# Side-chain swaps in a minibinder against a NifU N-terminal domain

Target sequence: MCLADGYGRVTGSCGDTVEIFLRFEKGKVKQASFQTDGCGSSTVCGSFAAELALGRTPDELTDITGETILEILGGLPEEDRHCAFLAADALQESLHNFMTRGKGKHQNSQL

Starting binder, 66 residues: SESLKEMRKEFAEELLEFLKERGLKNVTAEPIRRDDNSLTIYLKSGDNRYEFSYEDGEVHIRELED

Backbone model:
């Protein structure tokens, strides 16, 4: 059961898909999780994207890039580097979804 | 802190090998948990759930019930 405040799904040219789910509390990420149908590198990068997201505000989340993930890991083999950017893109999409759903929910908050 | 960076890199390498060897796909996971000397991740792939942890160069894998 997925009760996410923000959801992002990005499929790379490699065919791998990363999904990131964010839950916010008081303007900060309270929970983050991910799913991927990709290789192990997508799983590793997704897991660190989720870890980096915890406790951050939306503004702070915009700072998480593929380079951010690569720097935390100390680098990745060249064939795996794209997975860091894929995970970061999914995170940014989840943030975007949260920001637009929040605006829509404010307009439809009667539900 | 510098040992944490090295531990993260080794954890990532070992986790990648585990995932490749098992051929796990459609993985869902919680954020990585960190203790002073270890990193742990809980993974779900299909009906299988795993606890993958790394401590002092050792990998511990436990297949969880359910």
């Amino acid at each position: 059961m997925c009760l996410a405040d923000g959801y992002g799904r990005v499929t790379g040219s490699c065919g791998d898909t990363v999904e990131i789910f964010l839950r916010f509390e008081k303007g900060k990420v309270k929970q983050a999780s991910f799913q991927t149908d990709g290789c192990g590198s997508s799983t590793v990068c997704g897991s660190f994207a989720a870890e980096l997201a915890l406790g951050r505000t939306p503004d702070e989340l915009t700072d998480i890039t593929g380079e951010t993930i690569l720097e935390i890991l100390g680098g990745l083999p060249e064939e795996d580097r794209h997975c860091a950017f894929l995970a970061a893109d999914a995170l940014q999409e989840s943030l975007h979804n949260f920001m637009t759903r929040g605006k829509g929910k404010h307009q439809n908050s009667q539900l | 802190s510098e040992s944490l960076k090295e531990m993260r890199k080794e954890f990532a390498e070992e986790l990648l090998e585990f995932l490749k060897e098992r051929g796990l796909k459609n993985v869902t996971a919680e954020p990585i948990r960190r203790d002073d000397n270890s990193l742990t991740i809980y993974l779900k792939s299909g009906d299988n759930r795993y606890e993958f942890s790394y401590e002092d160069g050792e990998v511990h894998i436990r297949e969880l019930e359910d």

The target was a NIF system FeS cluster assembly NifU N-terminal domain-containing protein from unclassified Desulfobacteraceae, possibly just one domain of it. All structures here were computed, and every binding outcome is a prediction from a modeled interface rather than a measurement.

The site combined a target helix, running from Gly40 past Glu51, with the neighboring strand around Phe34 and a patch at Ile72 and Leu73. The binder's first helix laid Arg8, Phe11 and Ala12 against target Phe48, with Leu15, Leu16 and Leu19 covering the target's Gly40 to Val44 stretch. Its first strand placed Val27 on target Thr43, Ala29 on target Phe34, and Ile32 on target Ser47, Phe48 and Glu51. Binder Arg8 and Arg34 formed salt bridges with that glutamate.

Each step swapped binder residues in the best design so far, called the reference, and was compared with it.

## Step 1: Ala12 to Ser, Leu24 to Ile, Ile41 to Val

Adding these swaps was predicted to make binding about the same, so the reference stood. Ser12 still met target Phe48 but let go of Leu73, which binder Lys9 picked up. Loop position 24 had no steady contact with either side chain, and position 41 only grazed target Ser47.

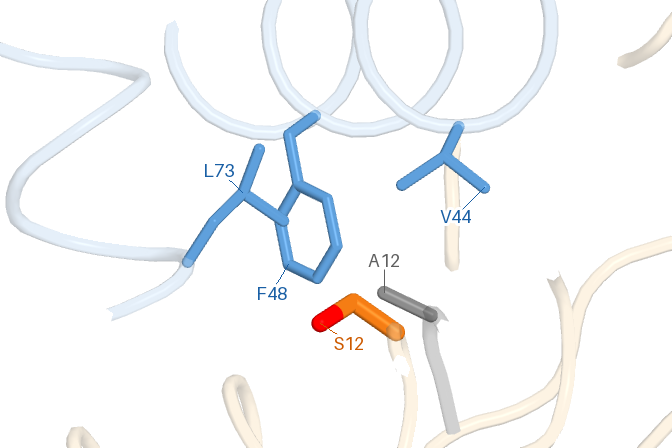
Ala12 to Ser beside target Val44, Phe48 and Leu73, with the old side chain gray, the new one orange and target residues blue. Dashes in these pictures mark polar contacts in a single prediction; a bond that most other predictions lack is treated as absent in the text.

## Step 2: Ala29 to Gly

This swap made predicted binding stronger and entered the reference. Ala29 had packed against target Phe34, whereas Gly29 formed a backbone-to-backbone hydrogen bond with it. Binder Ile41 also settled onto target Ser47. Removing the methyl group probably let the two strands approach closely enough to pair.

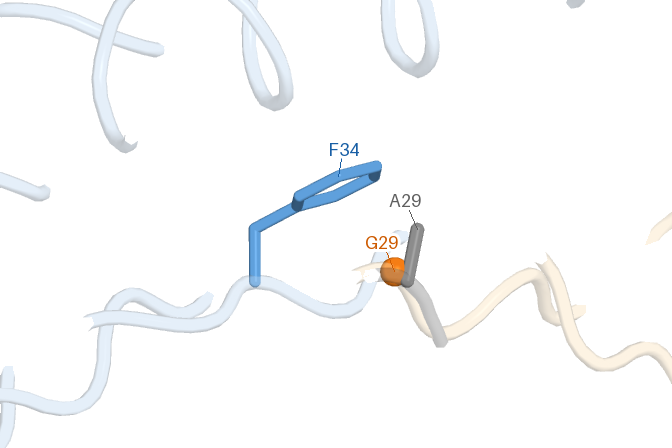
Ala29 to Gly beside target Phe34.

## Step 3: Ala12 to Met

Predicted binding with Met12 worsened, and the swap was dropped. Where alanine had met target Phe48, methionine also reached Val44 and Leu73, but binder Ile41 lost its packing on target Ser47. The long side chain may have wedged the binder outward from a space better suited to a small residue.

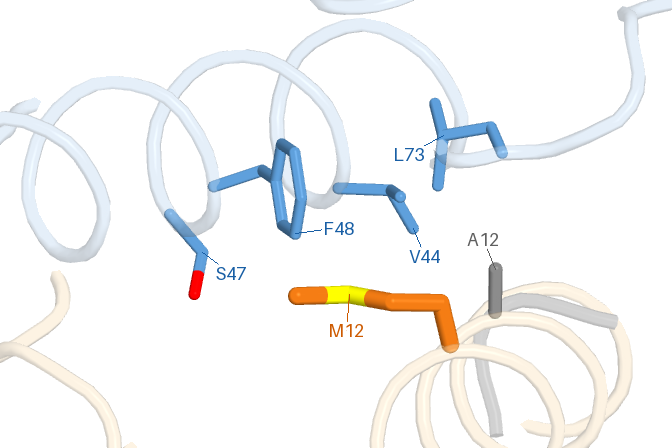
Ala12 to Met among target Val44, Ser47, Phe48 and Leu73.

## Step 4: Thr28 to Arg

Adding Arg28 was predicted to make little difference, and it was not kept. Threonine had only brushed target Phe34 and Gln35, while arginine packed on Gln35 and hydrogen-bonded to it. The bond may have offered little over the ones both polar side chains could make with water.

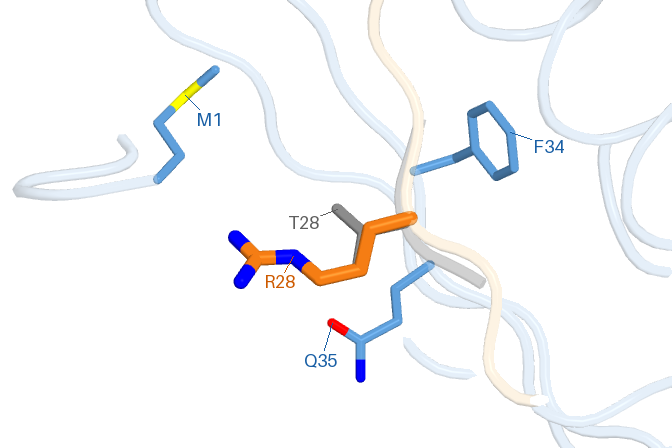
Thr28 to Arg near target Met1, Phe34 and Gln35.

## Step 5: Leu15 to Phe

The swap made modeled binding stronger, and Phe15 joined the reference. Leucine had packed on target Val44, and the ring covered Thr43 as well. A broader nonpolar side chain plausibly fitted this stretch of the target helix better.

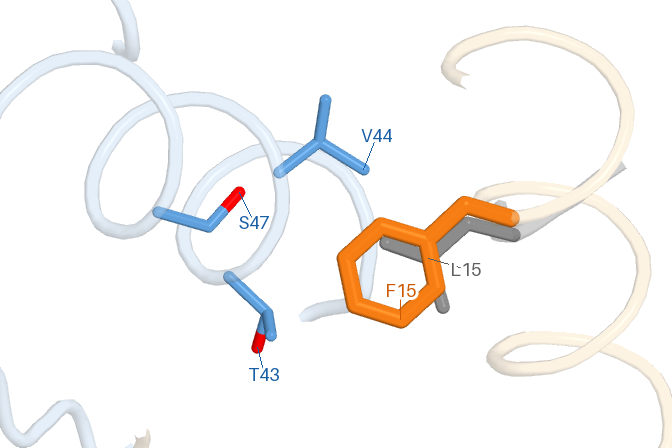
Leu15 to Phe against target Thr43, Val44 and Ser47.

## Step 6: Lys25 to Arg

Predicted binding with Arg25 held about level, leaving the reference unchanged. Neither side chain made steady contact from this binder loop, and the positive charge was conserved.

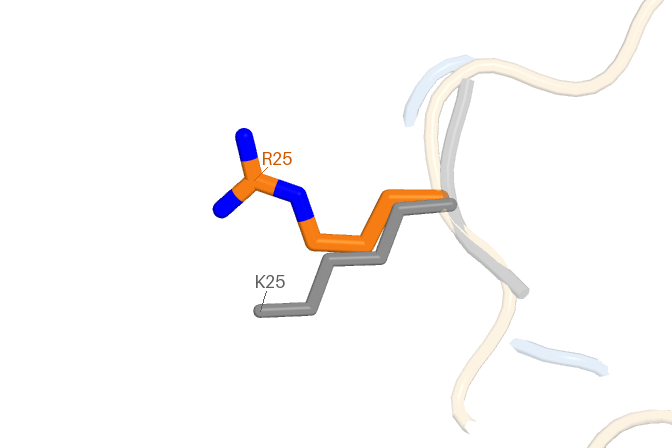
Lys25 to Arg, with no target residue near enough to be drawn.

## Step 7: Lys9 to Arg

Adding Arg9 was predicted to leave binding much as it was, and the swap was set aside. Lysine had packed on target Leu73 and Gly74, and arginine kept only Leu73. Either long chain could apparently rest on this patch.

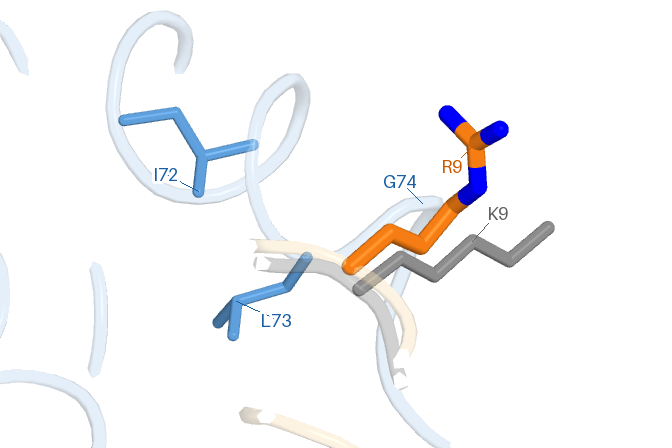
Lys9 to Arg near target Ile72, Leu73 and Gly74.

## Step 8: Thr28 to Ser

This swap made no appreciable difference to predicted binding, so Thr28 stayed. Serine packed on target Gln35, which threonine had merely grazed along with Phe34. With arginine also neutral here, the position seemed indifferent to the size of a polar side chain.

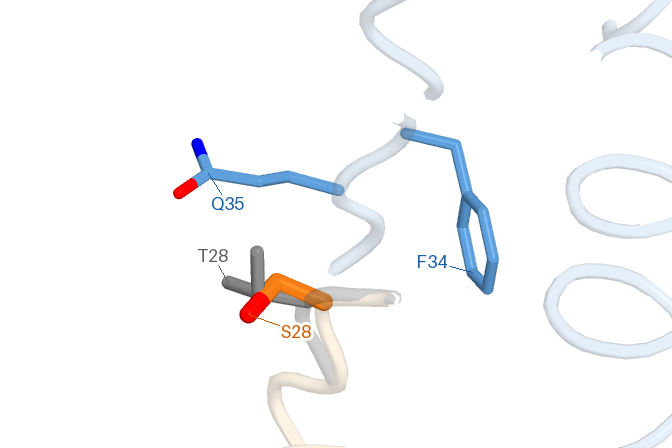
Thr28 to Ser beside target Phe34 and Gln35.

## Step 9: Asn26 to Gln, Glu30 to Ala

Predicted binding with this pair worsened, and both were discarded. Gln26 packed on target Asp37 just as asparagine had. Glu30 had lightly touched target Ala32 and Phe34, and Ala30 brushed only Phe34. These small changes did not explain the loss or show which swap caused it.

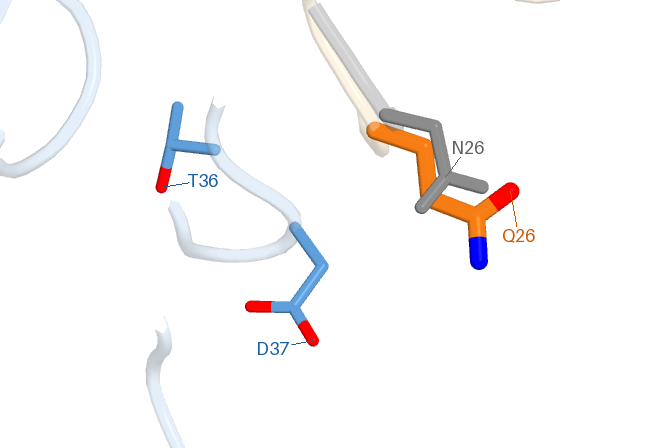
Asn26 to Gln near target Thr36 and Asp37.

## Step 10: Val27 to Met

Adding Met27 was predicted to make binding weaker, so valine stayed. Methionine preserved the backbone hydrogen bond with target Thr36 and the packing on Thr43, but lost valine's contact with Phe34. Valine's short, branched side chain favors strands and probably fitted better between Phe34 and Thr43.

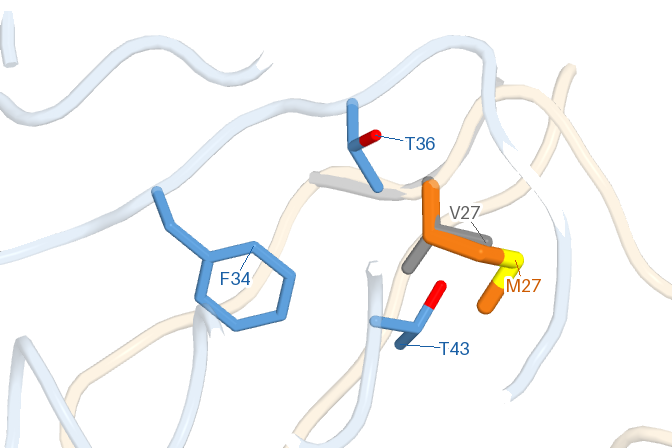
Val27 to Met among target Phe34, Thr36 and Thr43.

## Step 11: Pro31 to Val

The swap made predicted binding stronger and was carried forward. Proline had packed on target Ala32, Ala50 and Leu54. Valine packed on Ala50 and Glu51 and formed a backbone hydrogen bond with Ala32. Proline has no backbone NH to donate, so replacing it likely allowed the strand pairing to extend.

Nearby, binder Phe15 gained target Ser47, binder Glu30 gained target Ser33, and binder Arg34 hydrogen-bonded to the backbone of target Glu51. Binder Ile32 gave up its packing on the target helix.

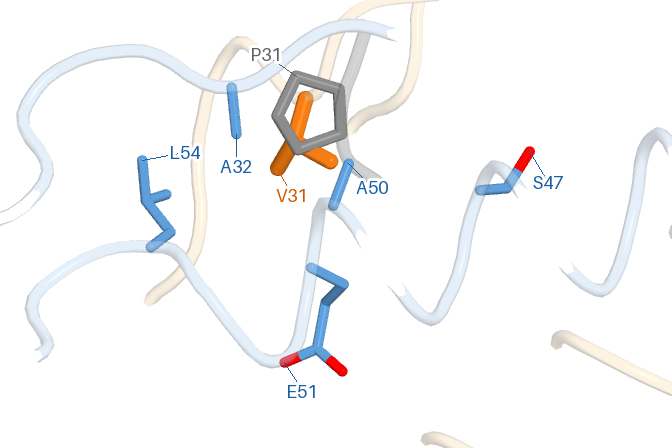
Pro31 to Val among target Ala32, Ser47, Ala50, Glu51 and Leu54.

## Step 12: Leu4 to Met, Glu30 to Ile

Modeled binding with these swaps worsened, and neither was kept. Met4 just reached target Glu51, where leucine had made no steady contact, and Ile30 packed on target Ser33 as glutamate had. Binder Arg34 lost its whole hold on Glu51, salt bridge included. That may have outweighed new contacts elsewhere, such as a salt bridge from binder Lys20 to target Asp80.

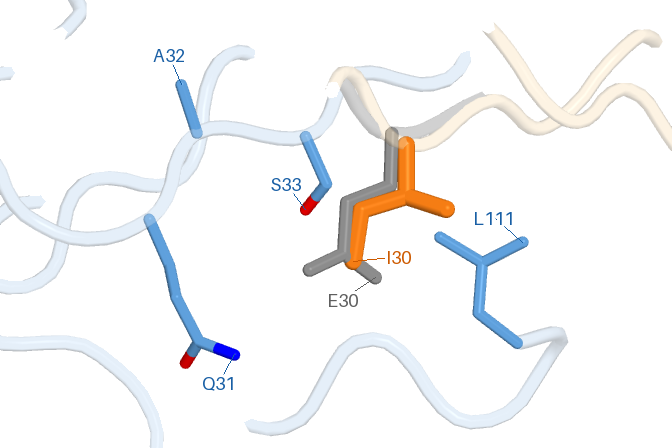
Glu30 to Ile near target Gln31, Ala32, Ser33 and Leu111.

## Step 13: Arg8 to Ala, Val31 to Thr

Adding this pair was predicted to make binding far weaker, and the reference stood. Ala8 still packed on target Phe48 and Ile72 but could not replace the salt bridge to Glu51. Thr31 kept the backbone bond with target Ala32 and the packing on Glu51, yet lost Ala50. Binder Arg34 also loosened on Glu51, and binder Ala12 moved from target Phe48 to Leu73. Removing a charge partner and putting a hydroxyl in a nonpolar spot were both plausible costs, but they were not tested separately.

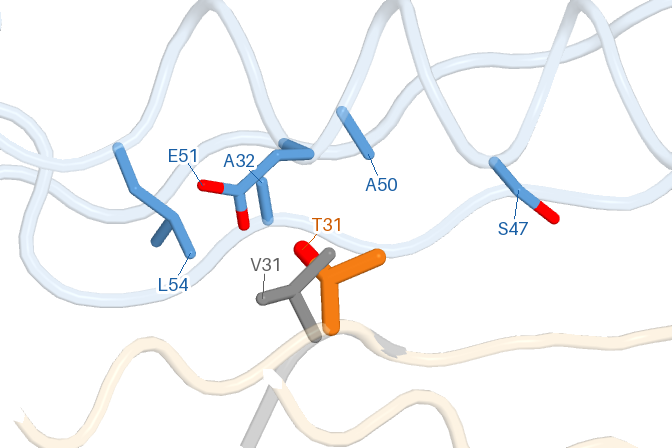
Val31 to Thr among target Ala32, Ser47, Ala50, Glu51 and Leu54.

## Step 14: Val31 to Ala, Leu39 to Tyr

Together these made predicted binding weaker and were dropped. Ala31 retained valine's contacts, and Tyr39, in the binder's second strand, packed on target Glu51 as leucine had. Binder Arg34 again lost its hold on Glu51, while binder Lys20 paired with target Asp80. The bulkier tyrosine may have crowded the glutamate, or alanine may have filled its space less well.

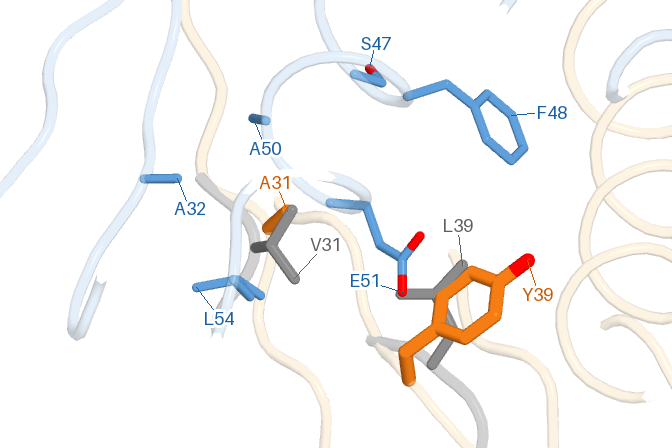
Val31 to Ala and Leu39 to Tyr around target Ala32, Phe48, Ala50 and Glu51.

## Step 15: Lys9 to Arg, Phe11 to Met

Predicted binding with this pair improved, and both entered the reference. Arg9 skimmed target Ile72, Leu73 and Gly74, where lysine had grazed only Ile72. Met11 touched target Phe48 more lightly than phenylalanine had. Binder Ala12 gained target Leu73, while binder Arg34 lost its bond to the backbone of target Glu51.

Arg9 alone had been neutral in step 7, hinting that the flexible methionine helped the helix settle. That test used an earlier reference, however, so the credit remained uncertain.

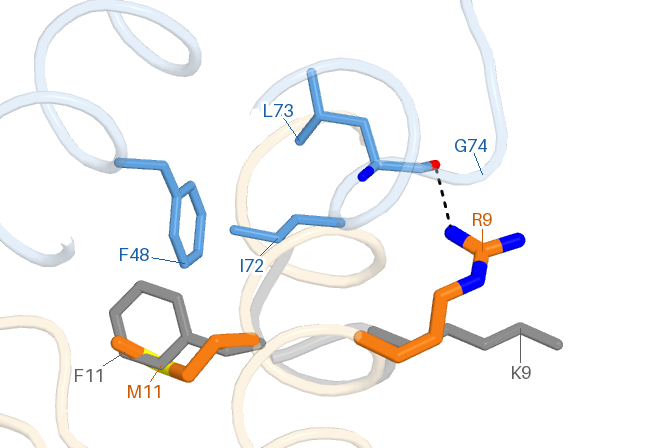
Lys9 to Arg and Phe11 to Met near target Phe48, Ile72, Leu73 and Gly74.

## Step 16: Ala12 to Ser, Thr28 to Ser

Adding both serines was predicted to make binding tighter, and they were kept. Their own contacts were unchanged: position 12 packed on target Phe48 and Leu73, and position 28 brushed target Phe34 and Gln35.

Binder Arg33, however, took over the salt bridge to target Glu51 from binder Arg34 and hydrogen-bonded to the backbone of target Leu54. Binder Val31 gained target Ser47, while binder Val27 lost target Phe34. Each serine had appeared in a neutral step before, so the benefit may have depended on the pairing or on the intervening swaps.

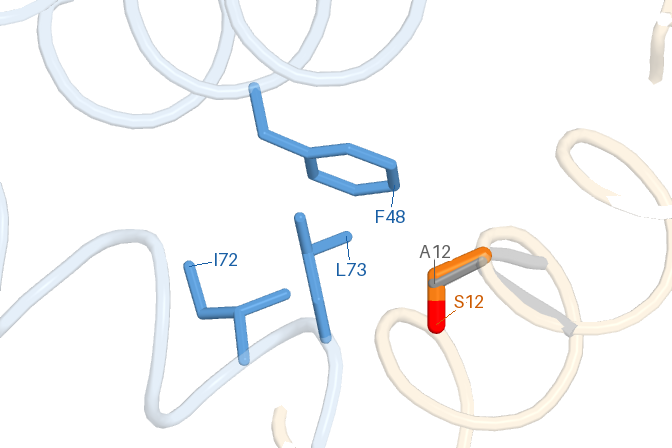
Ala12 to Ser beside target Phe48, Ile72 and Leu73.

## Step 17: Phe15 to Met, Lys25 to Arg, Asn37 to Arg

These swaps made predicted binding stronger and were all carried forward. Phe15 had packed on target Val44 and Ser47, whereas Met15 only skimmed them and Phe48. Arg25 hydrogen-bonded to the backbone of target Asp37, replacing lysine's faint touch on Gly38. Binder position 37 had no steady contact before or after.

Binder Arg9 also bonded to the backbone of target Ile72 and packed on Leu73 and Gly74. The new hydrogen bonds may have offset the lighter packing at position 15, though no single swap could be credited.

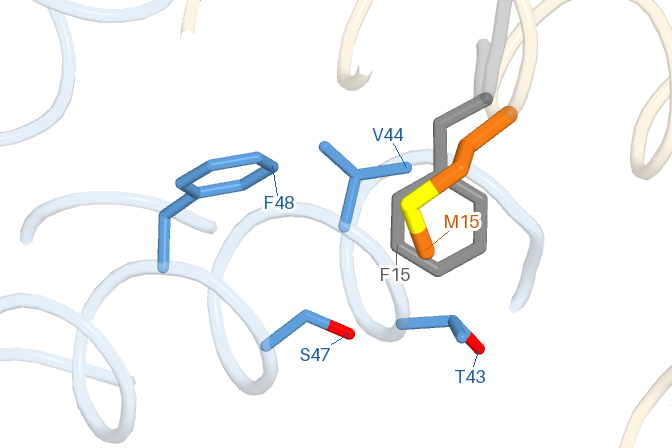
Phe15 to Met against target Thr43, Val44, Ser47 and Phe48.

## Step 18: Arg9 to His, Leu24 to Ala, Glu30 to Thr

Predicted binding with these swaps held roughly steady, so the reference stood. His9 lost the bond to target Ile72 and only grazed that patch. Position 24 still skimmed the target from Gly38 to Gly40, and Thr30 touched target Ser33 more lightly than glutamate had. Binder Val31 also lost target Ala50. Possible compensation came from a backbone bond between binder Asn26 and target Gly38, and a salt bridge between binder Lys20 and target Asp80.

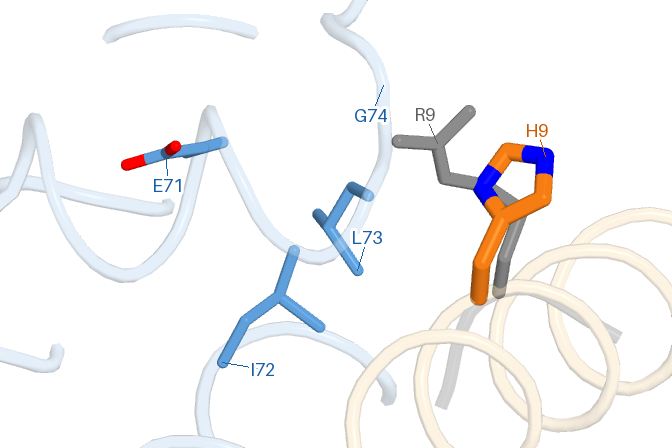
Arg9 to His near target Glu71, Ile72, Leu73 and Gly74.

## Step 19: Arg9 to Phe

Adding Phe9 was predicted to leave binding about the same, and arginine stayed. The ring kept the packing on target Leu73 and Gly74 without the hydrogen bond to Ile72, while binder Ser12 gained Leu73. That bond therefore seemed dispensable, at least with nonpolar packing in its place.

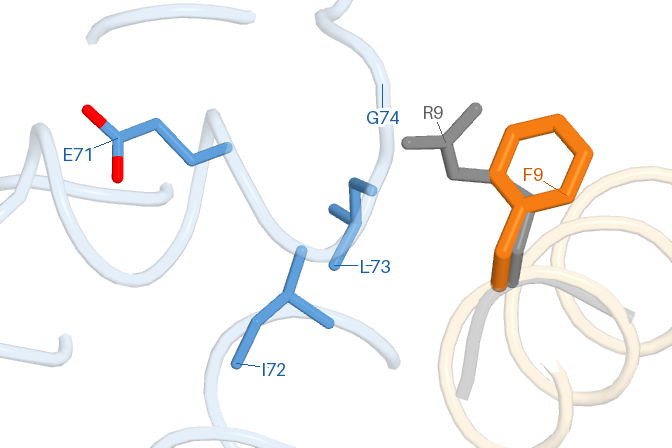
Arg9 to Phe near target Glu71, Ile72, Leu73 and Gly74.

## The resulting design

The best design came from step 17: SESLKEMRREMSEEMLEFLKERGLRNVSGEVIRRDDRSLTIYLKSGDNRYEFSYEDGEVHIRELED

It differed from the start by Lys9 to Arg, Phe11 to Met, Ala12 to Ser, Leu15 to Met, Lys25 to Arg, Thr28 to Ser, Ala29 to Gly, Pro31 to Val and Asn37 to Arg. Its predicted binding was far better, and its interface was modeled with confidence.

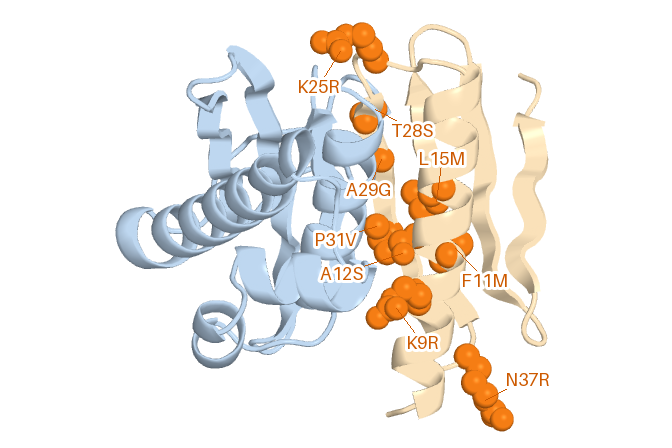
The whole final complex, with the target pale blue, the binder pale orange and side chains that differ from the start as orange spheres.

## What this target wants from a binder

The predictions favored a binder strand paired with the target's strand, with backbone hydrogen bonds from binder Val27, Gly29 and Val31 to target Thr36, Phe34 and Ala32. That called for a compact branched side chain at 27, glycine at 29 and a nonpolar residue with a free backbone NH at 31.

Along the target helix, the models favored nonpolar cover from binder Leu16, Leu19, Leu39, Ile41 and Leu43. Binder position 12 suited alanine or serine against target Phe48, while 15 did better with phenylalanine than leucine and also accepted methionine. Target Glu51 was best served by arginines, at binder 8 and 33 in the final design. Binder positions 9 and 28 tolerated varied side chains.

The predictions argued against methionine at binder 12 or 27, proline at 31, and changes that left target Glu51 with fewer positive partners. Extra contacts alone were a poor guide to predicted binding.